The binder covered a largely hydrophobic surface of an anti-sigma factor antagonist from Planctomycetota, where helices and neighbouring loops presented leucine, isoleucine and phenylalanine side chains inside a rim of charged residues. The binder was a nanobody, numbered here sequentially rather than by an antibody scheme.

Target: MKIESQKYNDVMVLRLQGDFTGETLKSLEDETSNAFAAKVSGIVLDMNKVVFMDSQALEYMVDLTEQCRENTRQLKLAGLDETCTKILELTGLLPQFDTYTELTEAVKSFA

Starting nanobody: QVQLVESGGGSVQAGGSLRLSCAASGSISSLFIIGWFRQAPGKEREGVAALSIDNGKPYYANSVKGRFTVSLDNAKNTVYLQMNSLKPEDTALYYCAAIGASPYSDYEYRWLDYWGQGTQVTVSA

The predicted pose of the binder on its target:
Amino acid sequence: MKIESQKYNDVMVLRLQGDFTGETLKSLEDETSNAFAAKVSGIVLDMNKVVFMDSQALEYMVDLTEQCRENTRQLKLAGLDETCTKILELTGLLPQFDTYTELTEAVKSFA
Amino acid sequence: QVQLVESGGGSVQAGGSLRLSCAASGSISSLFIIGWFRQAPGKEREGVAALSIDNGKPYYANSVKGRFTVSLDNAKNTVYLQMNSLKPEDTALYYCAAIGASPYSDYEYRWLDYWGQGTQVTVSA
């Protein structure tokens, strides 16, 4: 999985590309740790180029949401495709996330 | 390919129990998530309960936690939804649904979704 990170004001945008799995999530853990160390007010995961997800990735997203909430930071998701949305709906997790169709909408939501 | 067939729906009084079954034809080991949606008349569908196939972890909507249990019988390729302490607001058409990997990894979508026909659950006051 490739990750591009960019900071917009107090928001860290992480653009994910490829497989989001337990085997590939270490780089995302490192980038989210860097975001916490940089004391950003929020994180946006851009999932527009995520093509595969497993159960460990799903659990990481839940854990990251709780970690952000406990540290007074916001987590937002952008670019969910139809299948990723169905996964979150079926598991009952979709209401726990702030989701946006476009990355720019997610970034603007912090203003 | 996977086909999903639901059964076990019916009518019950509030406080009663029902057990729904979702029989999967084909290899259930190729699935990622299998579980249940429901939709009441005039409402949007909602996820009810699901199982992650690779580790057996269950997921529940907040409205059913503690009352419903999802489980898998690998020998029968069947997912069960045990519904206890039923309430009138649980009245809905219950759909089995599953999401699994596409056999063709070079396509834009690496997932396929599968849906059952639905089984009616009616809970009277």
């Amino acid at each position: 999985m490739k990750i591009e990170s960019q900071k917009y004001n107090d928001v860290m945008v992480l653009r994910l590309q490829g497989d989001f799995t337990g085997e590939t999530l270490k780089s995302l853990e490192d980038e989210t740790s860097n975001a916490f160390a940089a004391k950003v007010s929020g994180i946006v995961l851009d999932m527009n180029k995520v093509v595969f997800m497993d159960s460990q990735a799903l659990e990481y997203m839940v854990d990251l949401t709780e970690q952000c909430r406990e540290n007074t930071r916001q987590l937002k998701l952008a670019g969910l495709d139809e299948t990723c949305t169905k996964i979150l709906e079926l598991t009952g997790l979709l209401p726990q996330f702030d989701t946006y169709t476009e990355l720019t909408e997610a970034v603007k939501s912090f203003a | 390919q996977v086909q999903l067939v639901e059964s076990g729906g019916g009518s019950v009084q509030a406080g009663g129990s029902l057990r729904l079954s979702c029989a999967a034809s084909g290899s259930i080991s190729s699935l990622f998530i299998i579980g249940w949606f429901r939709q009441a008349p005039g409402k949007e569908r909602e996820g009810v309960a699901a199982l992650s196939i690779d580790n057996g972890k269950p997921y529940y909507a907040n409205s059913v936690k503690g009352r419903f249990t999802v489980s898998l019988d690998n020998a029968k390729n069947t997912v069960y939804l045990q519904m206890n302490s039923l309430k009138p607001e649980d009245t809905a058409l219950y759909y089995c649904a599953a999401i699994g990997a596409s056999p063709y990894s070079d396509y834009e979508y690496r997932w396929l979704d599968y849906w059952g026909q639905g089984t009616q659950v009616t809970v009277s006051a």

Nothing was measured in the lab: every structure and outcome came from a prediction model's assessment of the interface. Each design edited the baseline, the best nanobody up to that point, beginning with the starting sequence.

## Design 1

I33L and Y109E together made the nanobody more likely to bind, by the model. In CDR1, Ile33 had rested on the target's Leu90 and Thr91; leucine, branching farther from the backbone, also reached Ile87. In CDR3, Tyr109 had only grazed the target's Asp81, whereas glutamate lay against Phe52. Broader packing may explain the gain, and both edits entered the baseline.

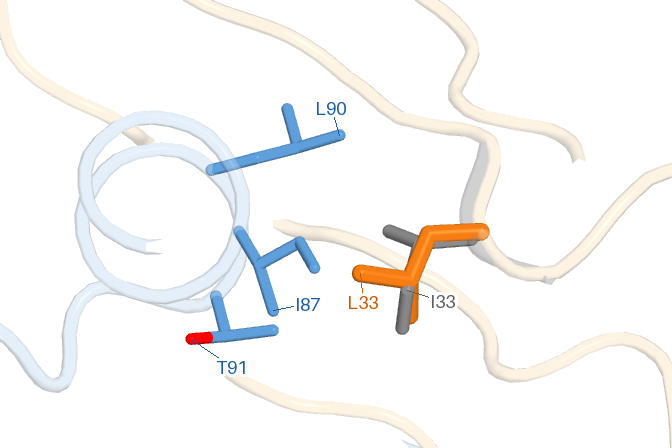
I33L beside the target's Ile87, Leu90 and Thr91, with the old side chain gray, the new one orange and target residues blue. The close-ups each come from a single predicted structure, whose polar contacts are dashed; a bond that most other predictions lack is treated as absent in the text.

## Design 2

With D54E, G56L, E109R and W111F, predicted binding became far less likely. In CDR2, Glu54 kept a hydrogen bond to the target's Ser55 but came near the like charge of the target's Asp54. Arg109 lost the contact with Phe52, while Phe111 retained tryptophan's partners, Phe52 and Thr83, and added Ile87. Position 56 stayed off the target, though replacing its glycine could have strained the loop.

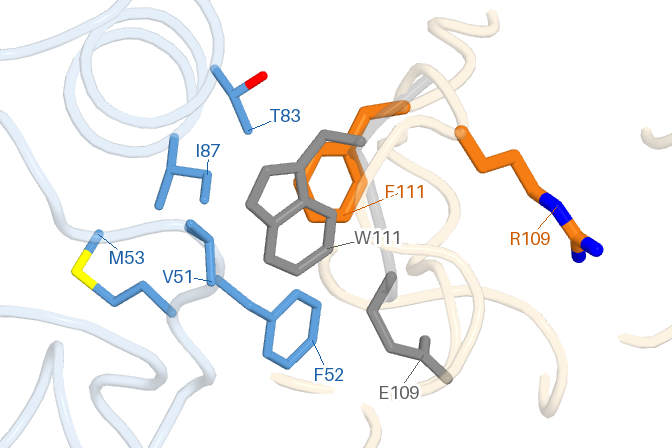
W111F and E109R near the target's Phe52, Met53, Thr83 and Ile87.

## Design 3

A50V, N55L, A101H and E109Y left the nanobody much less likely to bind, and the model could not place it reliably. Ala50 in CDR2 had sat against the target's Leu90, where valine may have been too bulky. Glu109 had touched Phe52, while the binder's Asn55 and Ala101 had made little contact.

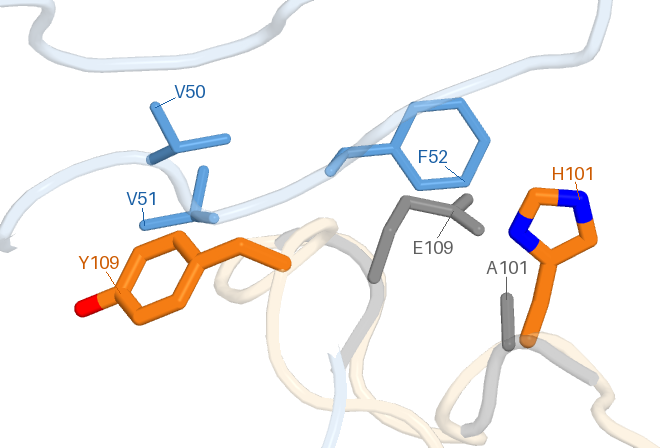
E109Y and A101H laid onto the baseline pose, near the target's Val50, Val51 and Phe52.

## Design 4

F32I and I99P sharply lowered the modelled likelihood of binding, leaving no dependable pose. Phe32 in CDR1 had covered the target's Asp54, Ser55 and Ile87, and Ile99 in CDR3 had fitted against Lys86, Ile87 and Leu90. Losing the broad ring or constraining the backbone with proline could each have disrupted the packing around Ile87.

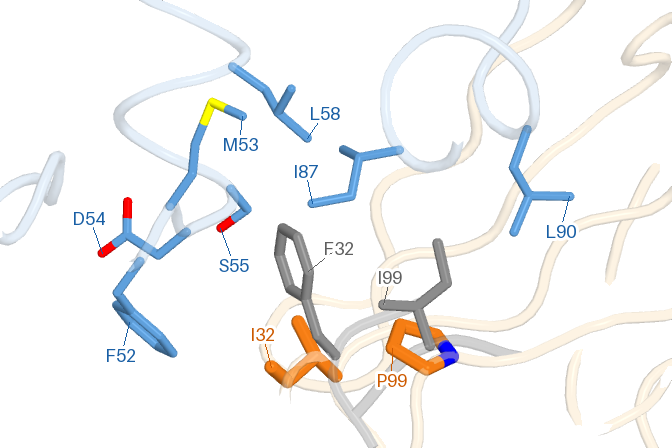
F32I and I99P laid onto the baseline pose, with the target's Phe52, Ser55, Ile87 and Leu90.

## Design 5

The model rated A50L with I99L far less likely to bind and found no convincing placement. Both original residues had touched the target's Leu90. The replacements were still hydrophobic, which suggested that size or shape mattered at one or both positions.

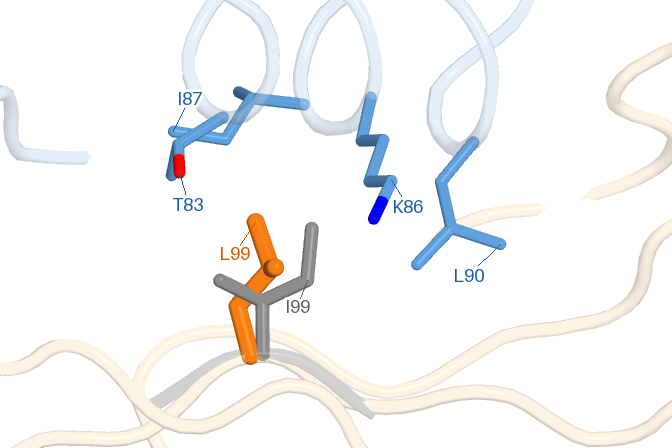
I99L laid onto the baseline pose, beside the target's Thr83, Lys86, Ile87 and Leu90.

## Design 6

Y59R and D113S made binding less likely, by the model. Tyr59 in CDR2 had lain on the target's Leu58, Thr91 and Leu93 while hydrogen-bonding to Glu59. Arginine formed a salt bridge with that glutamate but lost Leu58. In CDR3, serine gave up Asp113's salt bridge to the target's Lys86. Small gains elsewhere apparently did not compensate.

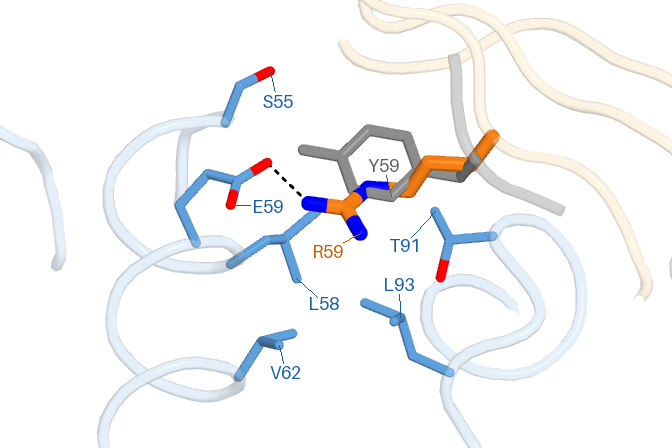
Y59R among the target's Leu58, Glu59, Thr91 and Leu93.

## Design 7

Combining S52A, D54W, Y59A and I99E produced a design far less likely to bind in the prediction, with no trustworthy pose. The edits removed the binder's Asp54 hydrogen bond to the target's Ser55, a nearby serine hydroxyl and the Tyr59 ring. They also put a charge where Ile99 had met hydrophobic residues. Any of these could have contributed.

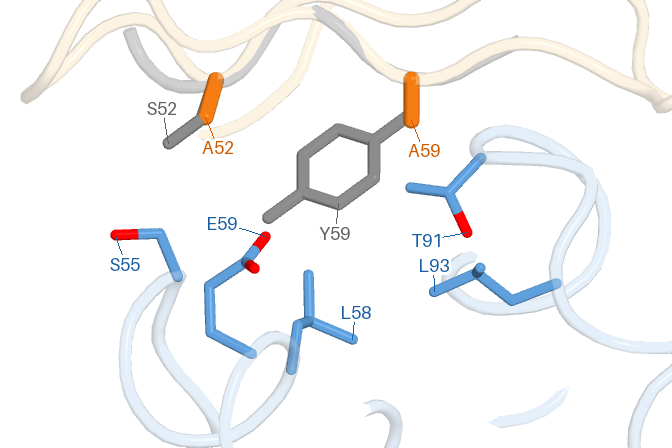
Y59A and S52A laid onto the baseline pose, near the target's Ser55, Leu58 and Glu59.

## Design 8

After F32P and Y59H, the model considered binding much less likely and settled on no clear pose. Proline could hardly replace Phe32's cover over the target's Ile87. Histidine remained aromatic but was shorter and more polar than tyrosine, perhaps a poor match for Leu58 and Leu93.

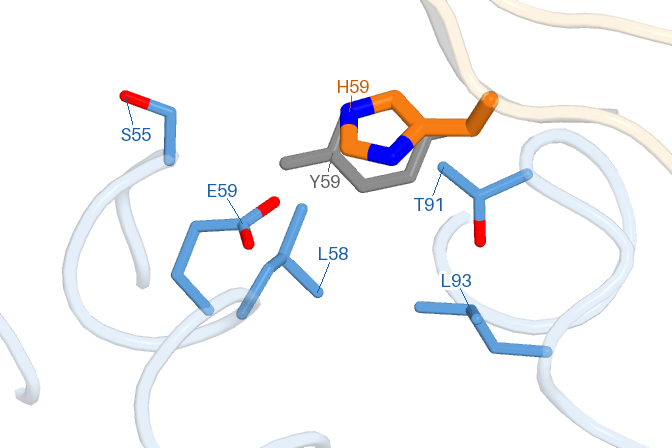
Y59H laid onto the baseline pose, facing the target's Leu58, Glu59, Thr91 and Leu93.

## Design 9

G35A, N55R, Y59E and D113F brought a steep fall in the predicted chance of binding, and the placement was uncertain. Y59E would have set an acid opposite the target's Glu59, and D113F removed the charge paired with Lys86. The binder's Gly35 and Asn55 had only brushed Leu90 and Ser55, respectively.

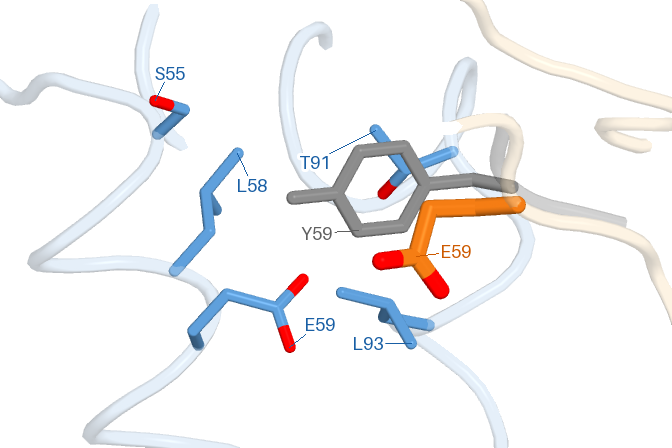
Y59E laid onto the baseline pose, with the target's Ser55, Leu58, Glu59 and Leu93.

## Design 10

D54E and E109R gave a nanobody that the model found more likely to bind. The longer Glu54 kept the hydrogen bond to the target's Ser55 and also reached its backbone. Arg109 stayed on Phe52 and formed a salt bridge with Asp19, a partner that glutamate would have repelled. The binder's Trp111 gained a hydrogen bond to the Met53 backbone.

Both edits joined the baseline. Design 2 had contained the same pair, so its decline pointed to adding G56L, W111F or both.

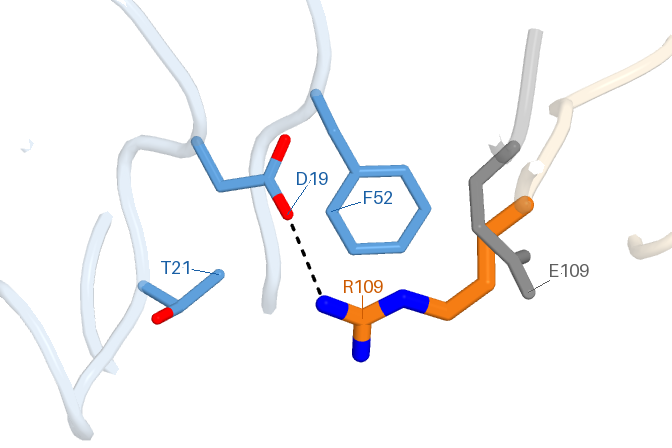
E109R beside the target's Asp19, Thr21 and Phe52.

## Design 11

K57R, R110G, W111N and D113R raised the modelled likelihood of binding. Arg57 in CDR2 preserved lysine's salt bridge to the target's Glu59. In CDR3, Gly110 skimmed the surface where arginine had made no lasting contact. Asn111 and Arg113 lost their predecessors' contacts, including Trp111's packing and the salt bridge to Lys86.

Elsewhere, the binder's Phe32 reached Phe52 and its framework Asn62 hydrogen-bonded to Gln96, while Leu33 left Ile87. The nanobody may have reseated slightly, but the contacts did not clearly explain the gain. All four edits were carried forward.

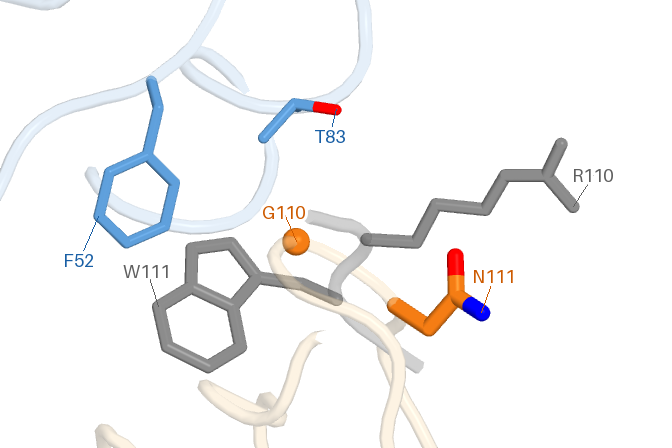
W111N and R110G near the target's Phe52 and Thr83, with the old binder laid onto the new pose.

## Design 12

With E54G and S102V, the nanobody was far less likely to bind, by the model, and lacked a reliable pose. Glycine had no side chain to replace Glu54's hydrogen bonds to the target's Ser55. Ser102 in CDR3 had not been in steady contact, so any effect of valine was unexplained.

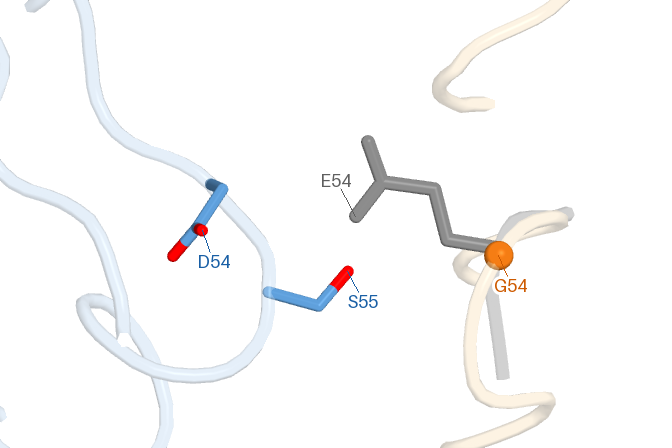
E54G laid onto the baseline pose, next to the target's Asp54 and Ser55.

## Design 13

F32Y, L33R, G35F and E54K made predicted binding much less likely, with no credible placement. The edits added a hydroxyl to the closely packed Phe32, a charge beside the target's Thr91 and bulk near Leu90. They also reversed the charge facing Ser55. Their effects could not be separated.

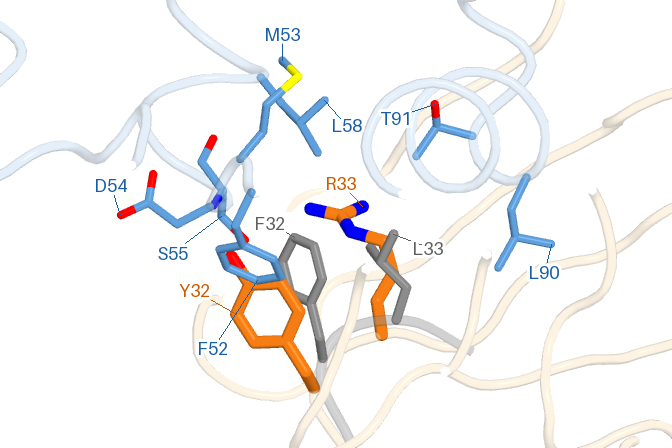
F32Y and L33R laid onto the baseline pose, near the target's Phe52, Ser55, Leu90 and Thr91.

## Design 14

The model judged E54G with Y107G less likely to bind. Gly54 no longer engaged the target's Ser55, and the binder's Ser52 lost its hydrogen bond there too. Tyr59 stopped packing on Glu59, although Leu33 regained Ile87. Position 107 in CDR3 stayed off the target throughout, so a loosened CDR2 seemed the likelier cause.

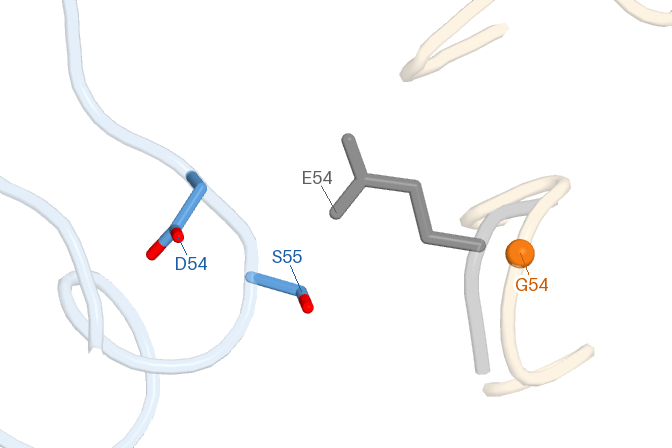
E54G beside the target's Asp54 and Ser55.

## Design 15

Pairing E54G with A101P greatly reduced the computed chance of binding and left the pose unresolved. Ala101 had made no steady contact, but proline could have reshaped CDR3. Every design with E54G had declined despite different accompanying edits, suggesting that the bonds to the target's Ser55 mattered.

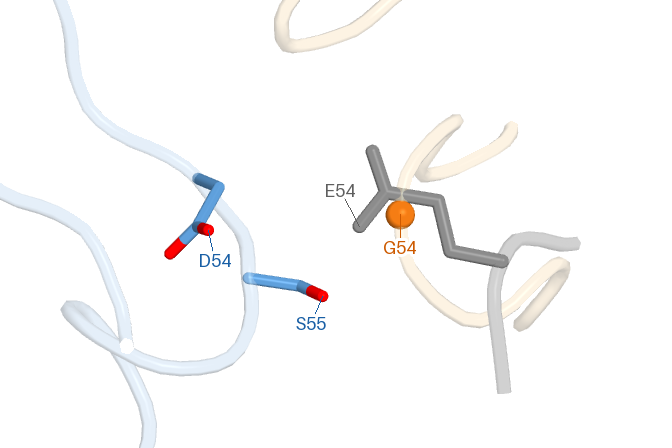
E54G with the target's Asp54 and Ser55.

## Design 16

L33I, G35K, E54Y and R109N yielded a design far less likely to bind, which the model could not position with confidence. The edits removed both the acid at the target's Ser55 and the positive charge at Asp19, and lysine may have crowded Leu90. Ile33 had been accommodated in the starting design, making it a weaker suspect.

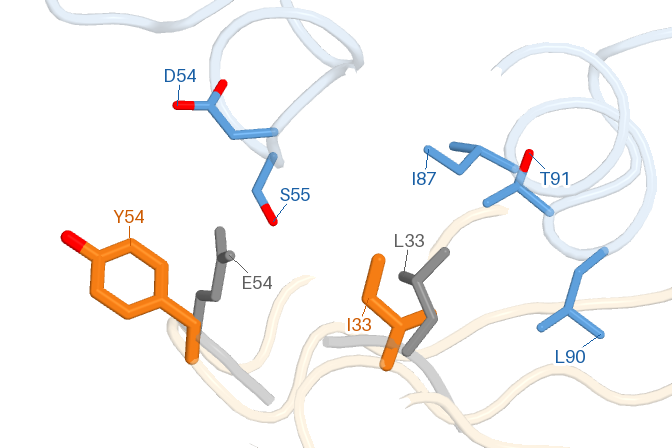
E54Y and L33I laid onto the baseline pose, near the target's Ser55, Ile87, Leu90 and Thr91.

## Design 17

For Y59G and I99L, binding was predicted to be much less likely, and no firm pose emerged. Glycine removed the tyrosine that had packed on the target's Leu58 and Thr91 and hydrogen-bonded to Glu59 and the Ser55 backbone. As in design 5, leucine changed the shape facing Ile87 and Leu90, but it was never tested alone.

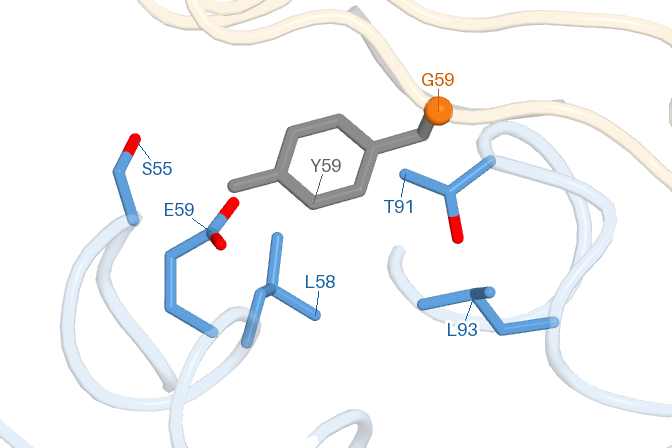
Y59G laid onto the baseline pose, beside the target's Ser55, Leu58, Glu59 and Thr91.

## What the predictions favored

Design 11 was the best overall, differing from the start by I33L, D54E, K57R, Y109R, R110G, W111N and D113R. By the model it was far more likely to bind than the start, although its interface was only moderately confident.

Final nanobody: QVQLVESGGGSVQAGGSLRLSCAASGSISSLFLIGWFRQAPGKEREGVAALSIENGRPYYANSVKGRFTVSLDNAKNTVYLQMNSLKPEDTALYYCAAIGASPYSDYERGNLRYWGQGTQVTVSA

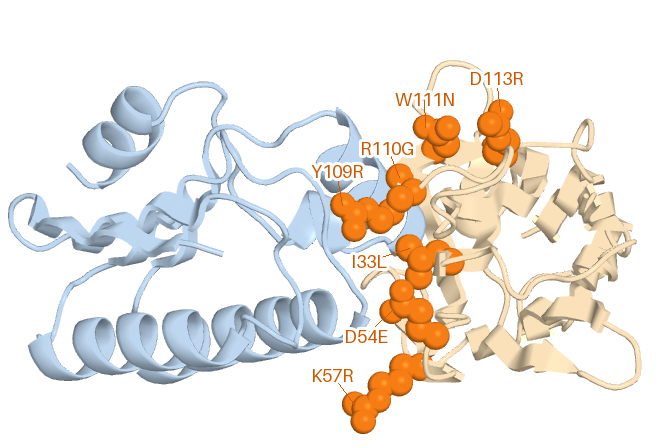
The final complex, with the target pale blue, the binder pale orange and side chains that differ from the start as orange spheres.

The predictions favored a closely fitted hydrophobic centre: the binder's Phe32 across the target's Phe52 and Ile87, Ile99 on Ile87 and Leu90, Leu33 on Thr91, and small residues at 35 and 50 near Leu90. Tyr59 supplied both a ring for Leu58 and a hydroxyl for hydrogen bonding. The framework's Phe37 and Arg45, never edited, met Leu90 and Glu89.

At the rim, the model preferred an acid at binder position 54 for the target's Ser55, with positive side chains at 57 for Glu59 and at 109 for Asp19. Trp111 and Asp113 could be given up in the final combination. Because edits always came in groups, these preferences remained inferences. The changes to avoid, by the predictions, were replacing Phe32, Tyr59 or Ile99, enlarging Gly35 or Ala50, and removing the acid at 54.